Designing a minibinder against an AsnC-family regulator

The target was a transcriptional regulator of the AsnC family, a group of DNA-binding proteins.

Target sequence: MRYQQGSCGCVRNFVTGRWHNVANPAPNSTRKFSSLTRYFSVTSVELDAIDLKILRELQRDGRMTNVELAERVGISAPPCLRRVRKLEEADVIQGYHAMLNAPKLGFDLVAFCMIGLKRQSDSNLKAFAAATGGWSLVRQAWMVSGESDFLLHCVAKNLTEFQDFVIEVLTADENVDTVRTMLTIRQVKRVGLVEI

The starting binder had 81 residues: SDDDGGLLFKVLFKFVSNDNDTIKVEIRVENDKVSEKLRELAKEIPEVDGGGEKNIVEFTVPKKEAKKAMKAFSPIIEEFF

Modelled complex:
């Protein structure tokens, strides 16, 4: 028995200890139980041993040809390709991207921002989250637990560009109370692989 | 920034909205050379409230002046990055 994460995992309209209590809920007023039932049935993307080998190989080298991949995982090329496409369609493989060397492209600054909002209502959290989509300096953003509300991963050409963004965009936001910026000294680990 | 590996430092900027028109800025630098230079420069900035300890420079400015104030500090910090 396992949790469903199809609804992003941050909001659960179910309780774990109610598995055996799924009998006969009324329509709509018990949609949470129906959602829990459908929620769990959506979680099961079953991966066999060959699928796992495919994922391991592609995580190490996303440019590997399908012929080489098939050889490494011990099947012929046509079924290998079908498995890769299935993994992509199921969003197990979310995409392929080049990892760029940002300093060589003139992006010399990596920083993190911890954002504290004045108001943390659901609508205020959603509004800030949506705003991050328009900020090109922000590579990633998370809503976080603890004393802050958001963590932003920022990449900029230099400190001036980054500080201009903080001042003109972040501190200018009416609901932003605090911005704590942390400049990175150096990257000590580049990319960790998912161990599968 | 030093090649001996023992002189690493962190820089933390904290911006706190005091009201609609002003912002408090705190610059924490865990490097004595850098923080001393920042404190010396801060004495030249109007409305600096005489901030801080060894590692900390503090000031309050109108929000519209914050960009200009931070331009004075950025070159010093960038020199060590």

The site comprised a target strand (D177 to L183), a helix (L159 to A172) and adjoining loop residues. The binder's first strand paired with the target strand, while its second helix lay against the target helix. Throughout, residues numbered above 100 belong to the target and the rest to the binder. No experiments support these structures or outcomes; all are computed predictions. Each design was compared with the working design, the best up to that point.

1. K71R scored above the starting binder and became the working design. K71, on the second helix, had made no lasting contact. Arginine lay against T160 and formed a salt bridge with D164, which K67 gave up. Its long reach and broad charged tip probably suited this acidic part of the target helix.

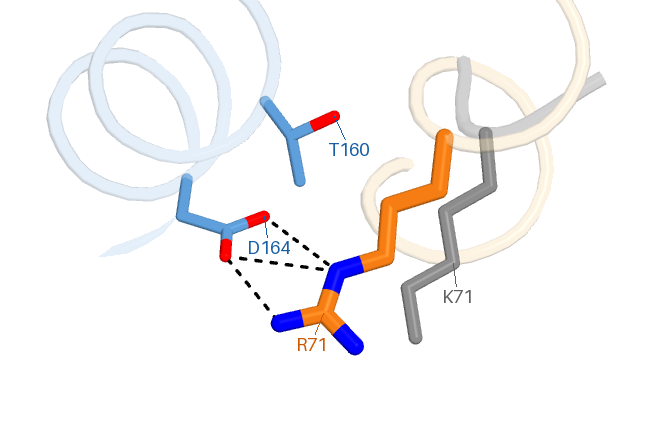
K71R with target T160 and D164; in close-ups the old side chain is gray, the new one orange and the target's residues blue. Only one of the repeated predictions is pictured each time, with dashes for its possible hydrogen bonds; some don't hold up in repeat predictions, and the text doesn't count them.

2. F81D scored below the working design and was dropped. The terminal phenylalanine had rested against L183, whereas aspartate found no stable partner. A short, charged side chain is a poor cover for leucine, so the loss of nonpolar contact was the likely cost.

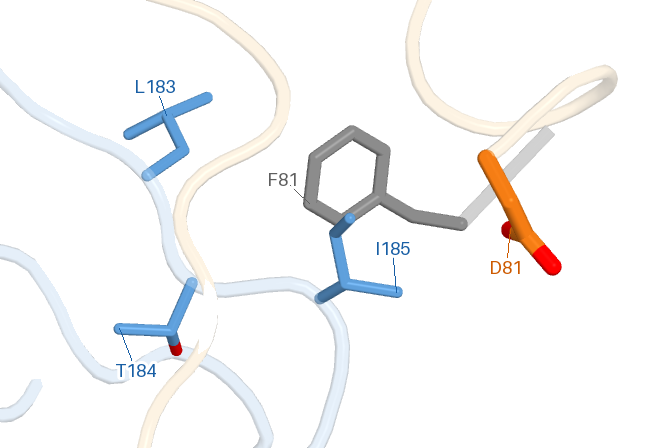
F81D with target L183, T184 and I185.

3. With L12E the score rose above the working design's, and the mutation was kept. L12, on the first strand, had only grazed R180, T181 and M182. Glutamate formed a salt bridge with R180 and leaned on M182, apparently making better use of a position that faced a positive charge.

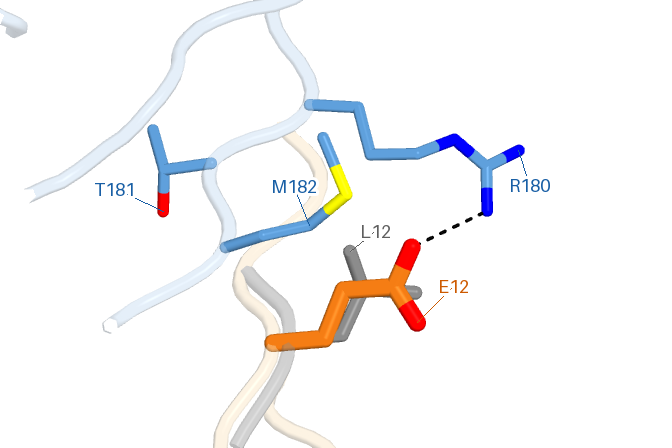
L12E with target R180, T181 and M182.

4. F15Y + E40K scored about level with the working design, and neither was retained. Tyrosine preserved the strand residue's contacts with V166, I167, T171 and V179 and added a hydrogen bond to Q163, with no evident net benefit. Position 40, on the first helix, had no lasting target contact with either charge.

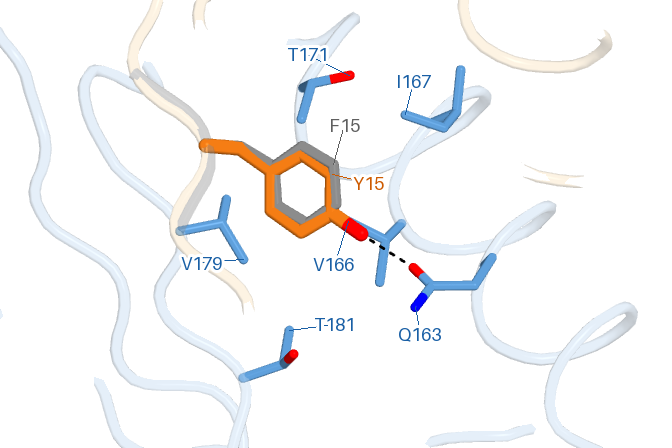
F15Y with target Q163, V166, I167, T171, V179 and T181.

5. F15I left the score essentially unchanged and was not adopted. Isoleucine lost I167 but still met V166, T171 and V179 and kept the backbone pairing. Nearby, F13 traded L159 and L183 for V166, V11 lost its backbone bond to L183, and N18 gained hydrogen bonds to K118 and T171. A branched hydrophobe seemed able to replace the ring.

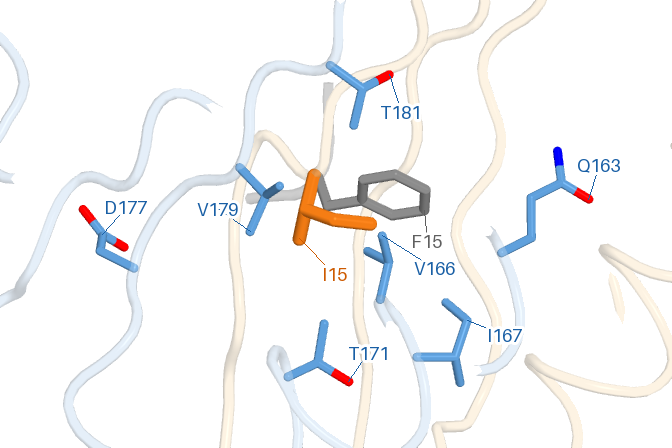
F15I with target Q163, V166, I167, T171, D177, V179 and T181.

6. K63N scored on a par with the working design, so lysine stayed. K63, on the second helix, had donated a hydrogen bond to the backbone of T171, and the shorter asparagine held no contact. That bond probably contributed little.

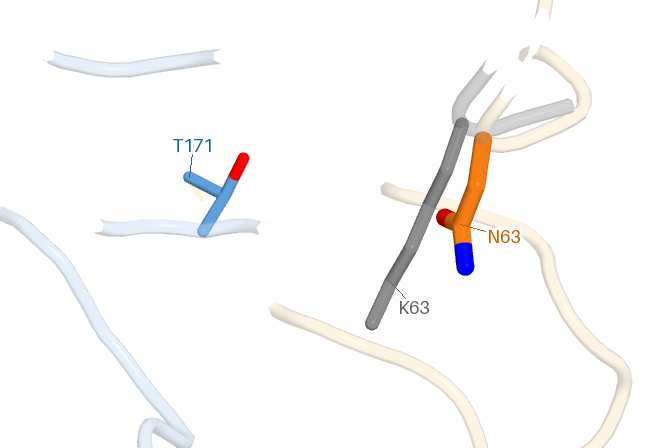
K63N with target T171.

7. K67D + I77M fell far below the working design and was discarded. On the second helix, K67 had formed a salt bridge with E168; aspartate instead brought negative charge close to both D164 and E168. Methionine at 77 still touched L159, while R71 lost T160. Repulsion was the likeliest explanation, although the mutations were not tested separately.

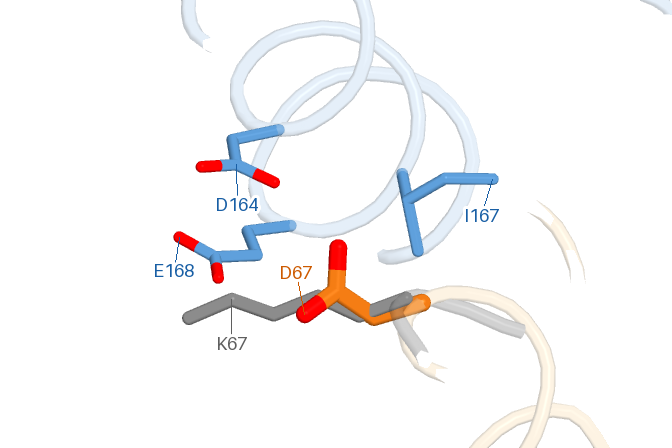
K67D with target D164, I167 and E168.

8. E12W + S74Q scored below the working design and was set aside. Tryptophan kept M182 but gave up the R180 salt bridge. On the second helix, glutamine at 74 kept L159 and added a hydrogen bond to T160, yet V11 came away from L183 and F13 from L159. Either the lost charge or the added bulk could have been responsible.

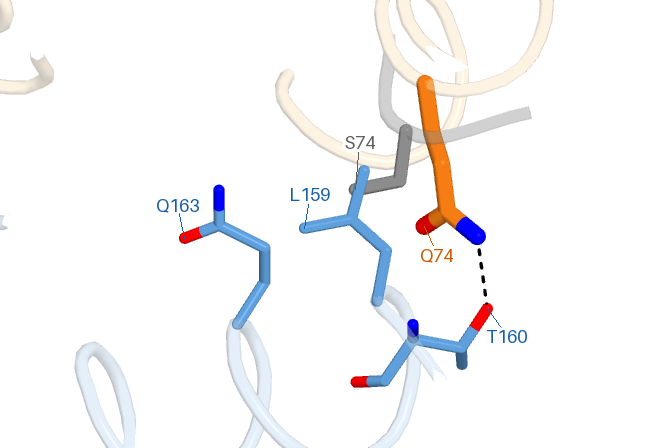
S74Q with target L159, T160 and Q163.

9. F15Y alone scored much the same as the working design and was not kept. The hydroxyl again bonded to Q163 and the ring held its neighbors, while F13 lost L159 and S17 lost its bond to V176. An extra hydrogen bond need not help, since polar groups must shed water to form it.

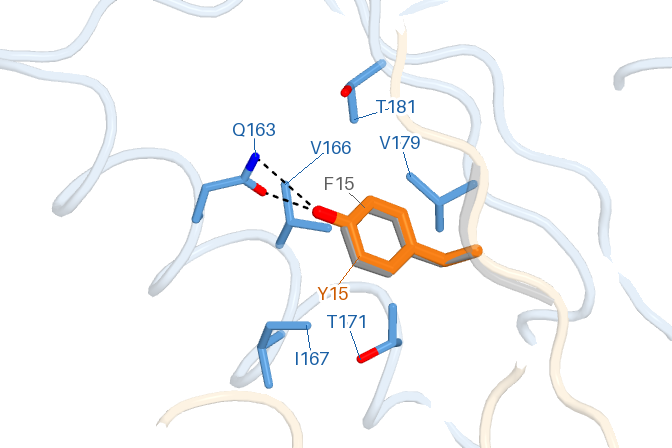
F15Y with target Q163, V166, I167, T171, V179 and T181.

10. For F13L the score was below the working design's, and phenylalanine remained. From the first strand, F13 had touched L159, Q163, T181 and L183, bridging the target's helix and strand. Leucine kept L183 and backbone bonding to T181 but no longer reached the helix, and F15 lost I167. The smaller side chain probably underfilled this space.

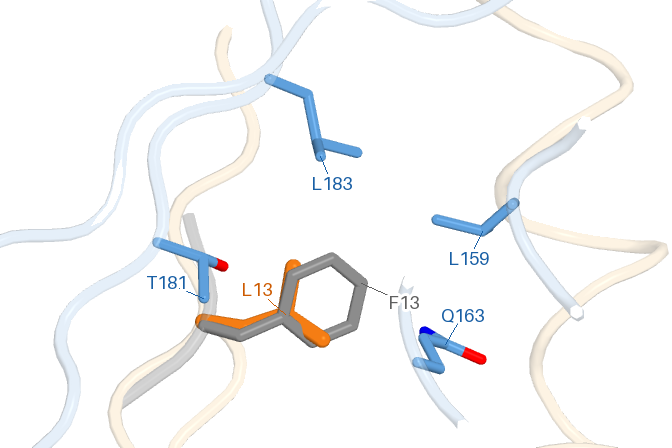
F13L with target L159, Q163, T181 and L183.

11. S74K scored below the working design and was rejected. Serine had sat against L159, whereas lysine turned to T160 and hydrogen-bonded there. As in design 8, V11 separated from L183 and F13 from L159, suggesting that a long side chain here disturbed the fit of the neighboring strand.

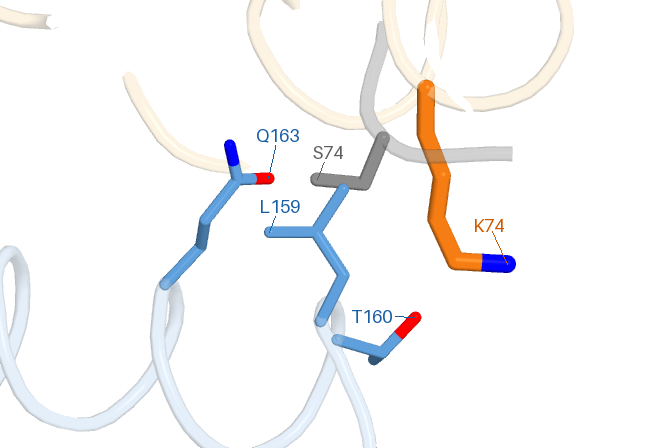
S74K with target L159, T160 and Q163.

12. K14E made no appreciable difference to the score and was not carried forward. K14, on the first strand, had lain against R180 despite their like charges. Glutamate removed that pairing but settled against T178 without forming a salt bridge, so charge here seemed to matter little.

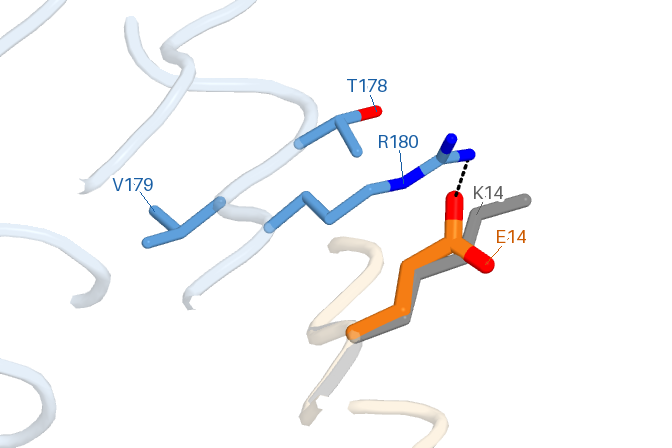
K14E with target T178, V179 and R180.

13. K67R + S74W came in below the working design and was dropped. Arginine formed salt bridges with both D164 and E168, a chemically reasonable match. Tryptophan left L159 for T160 and Q163, while F13 lost L159 and F15 lost I167. Given design 11, bulk at 74 was the stronger suspect, but neither mutation was isolated.

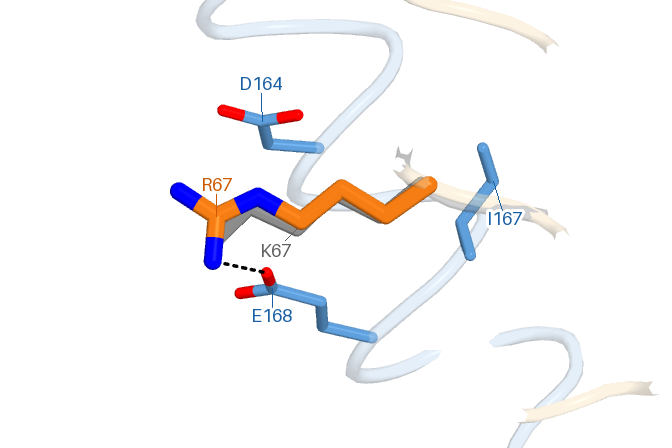
K67R with target D164, I167 and E168.

14. L8P + S74T scored above the working design and replaced it. Proline, in the loop before the first strand, touched I185 as leucine had, and threonine touched L159 as serine had. The contacts did not explain the gain. Proline may have stiffened the loop, or threonine's methyl group may have fitted more snugly, but neither could be credited alone.

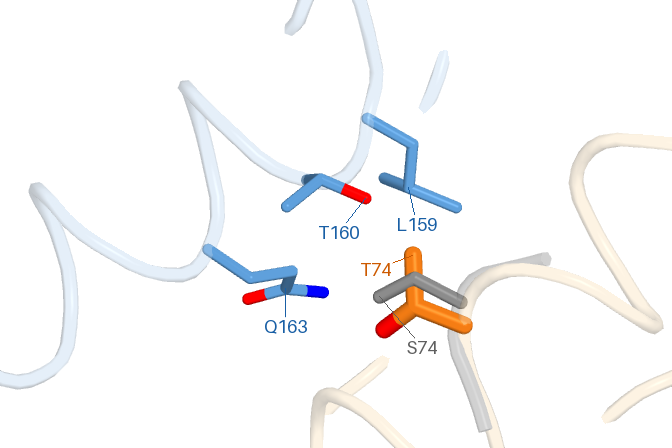
S74T with target L159, T160 and Q163.

15. T74V scored roughly even with the new working design, so threonine stayed. Valine, similar in shape but without a hydroxyl, kept L159 and also met T160 and Q163. Compact size thus appeared more important here than the ability to form hydrogen bonds.

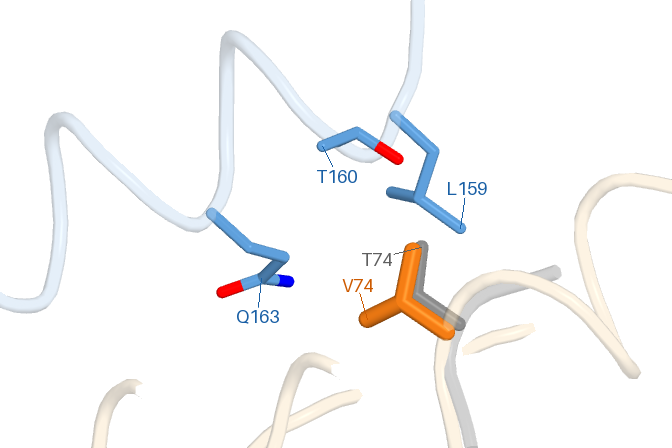
T74V with target L159, T160 and Q163.

16. E78L put the score below that of the working design and was not retained. Late in the second helix, E78 had touched L159 and hydrogen-bonded to its backbone. Leucine kept only the nonpolar contact. F13 also lost side-chain contact with L159 and T181, and L7 displaced P8 at I185. Glutamate probably anchored the start of the target helix, where backbone amides need partners.

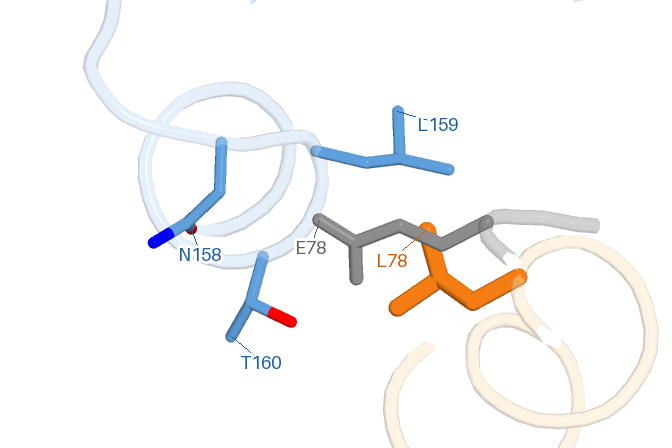
E78L with target N158, L159 and T160.

17. S17N scored above the working design and was carried forward. At the end of the first strand, serine had paired its backbone with D177 and hydrogen-bonded to the backbone of V176. Asparagine kept both and also reached the backbone of T171. Its longer amide side chain plausibly helped by linking the end of the target helix to the following loop.

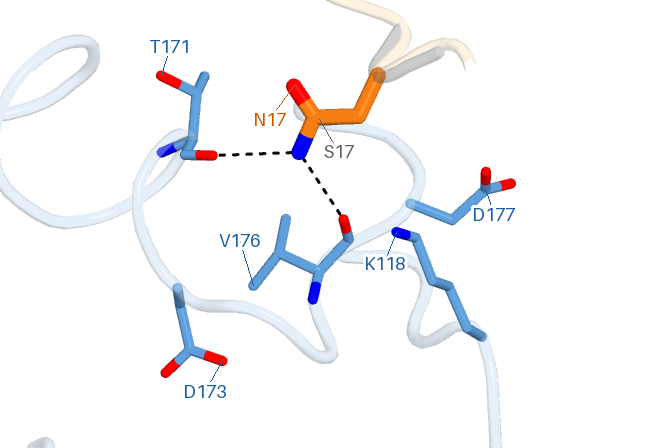
S17N with target K118, T171, D173, V176 and D177.

18. V11A + I23A scored far below the working design and was discarded. Alanine at 11 preserved backbone pairing and contact with L183, but alanine at 23, on the second strand, lost T171. N17 also lost its bond to T171, and F13 lost L159. Trimming both hydrophobes may have loosened the interface or the binder's own core; their shares could not be separated.

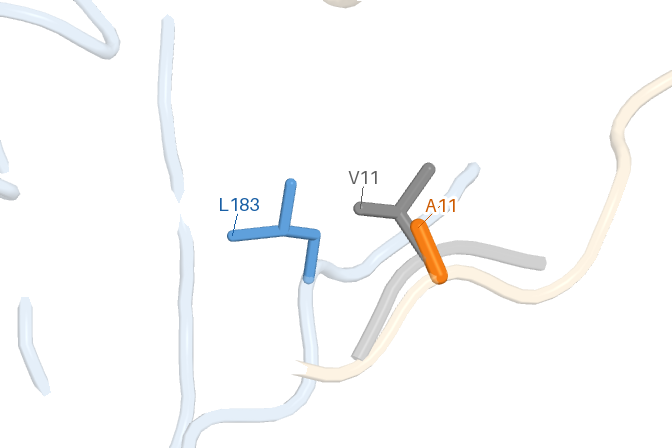
V11A with target L183.

The best overall was design 17, carrying L8P + L12E + S17N + K71R + S74T. It scored far above the starting binder, and its interface was predicted with confidence.

Final sequence: SDDDGGLPFKVEFKFVNNDNDTIKVEIRVENDKVSEKLRELAKEIPEVDGGGEKNIVEFTVPKKEAKKAMRAFTPIIEEFF

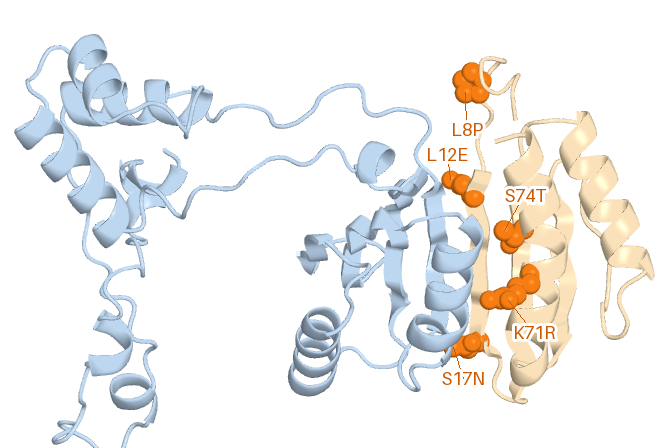
The final complex, with the target pale blue, the binder pale orange and side chains that differ from the start as orange spheres.

For this target, the predictions favored a binder strand paired with D177 to L183 through the backbones of positions 11, 13, 15 and 17. Position 13 did better with phenylalanine than leucine, while 15 accepted phenylalanine, tyrosine or isoleucine. Asparagine was preferred at 17, reaching target backbone atoms, and glutamate at 12, although its salt bridge to R180 was absent from the final model. Positions 14 and 63 tolerated the changes tried.

Along the binder's second helix, the predictions favored arginine at 71 and a positive residue at 67, facing D164 and E168. They also favored a compact residue such as threonine or valine at 74 and glutamate at 78 for the backbone of L159, with phenylalanine at 81 covering L183. Proline at 8 was supported only together with threonine at 74. The changes to avoid, on this computed evidence, were negative charge at 67 or 81, long or bulky side chains at 74, loss of the hydrogen bond at 78, and shrinking 11 and 23 together.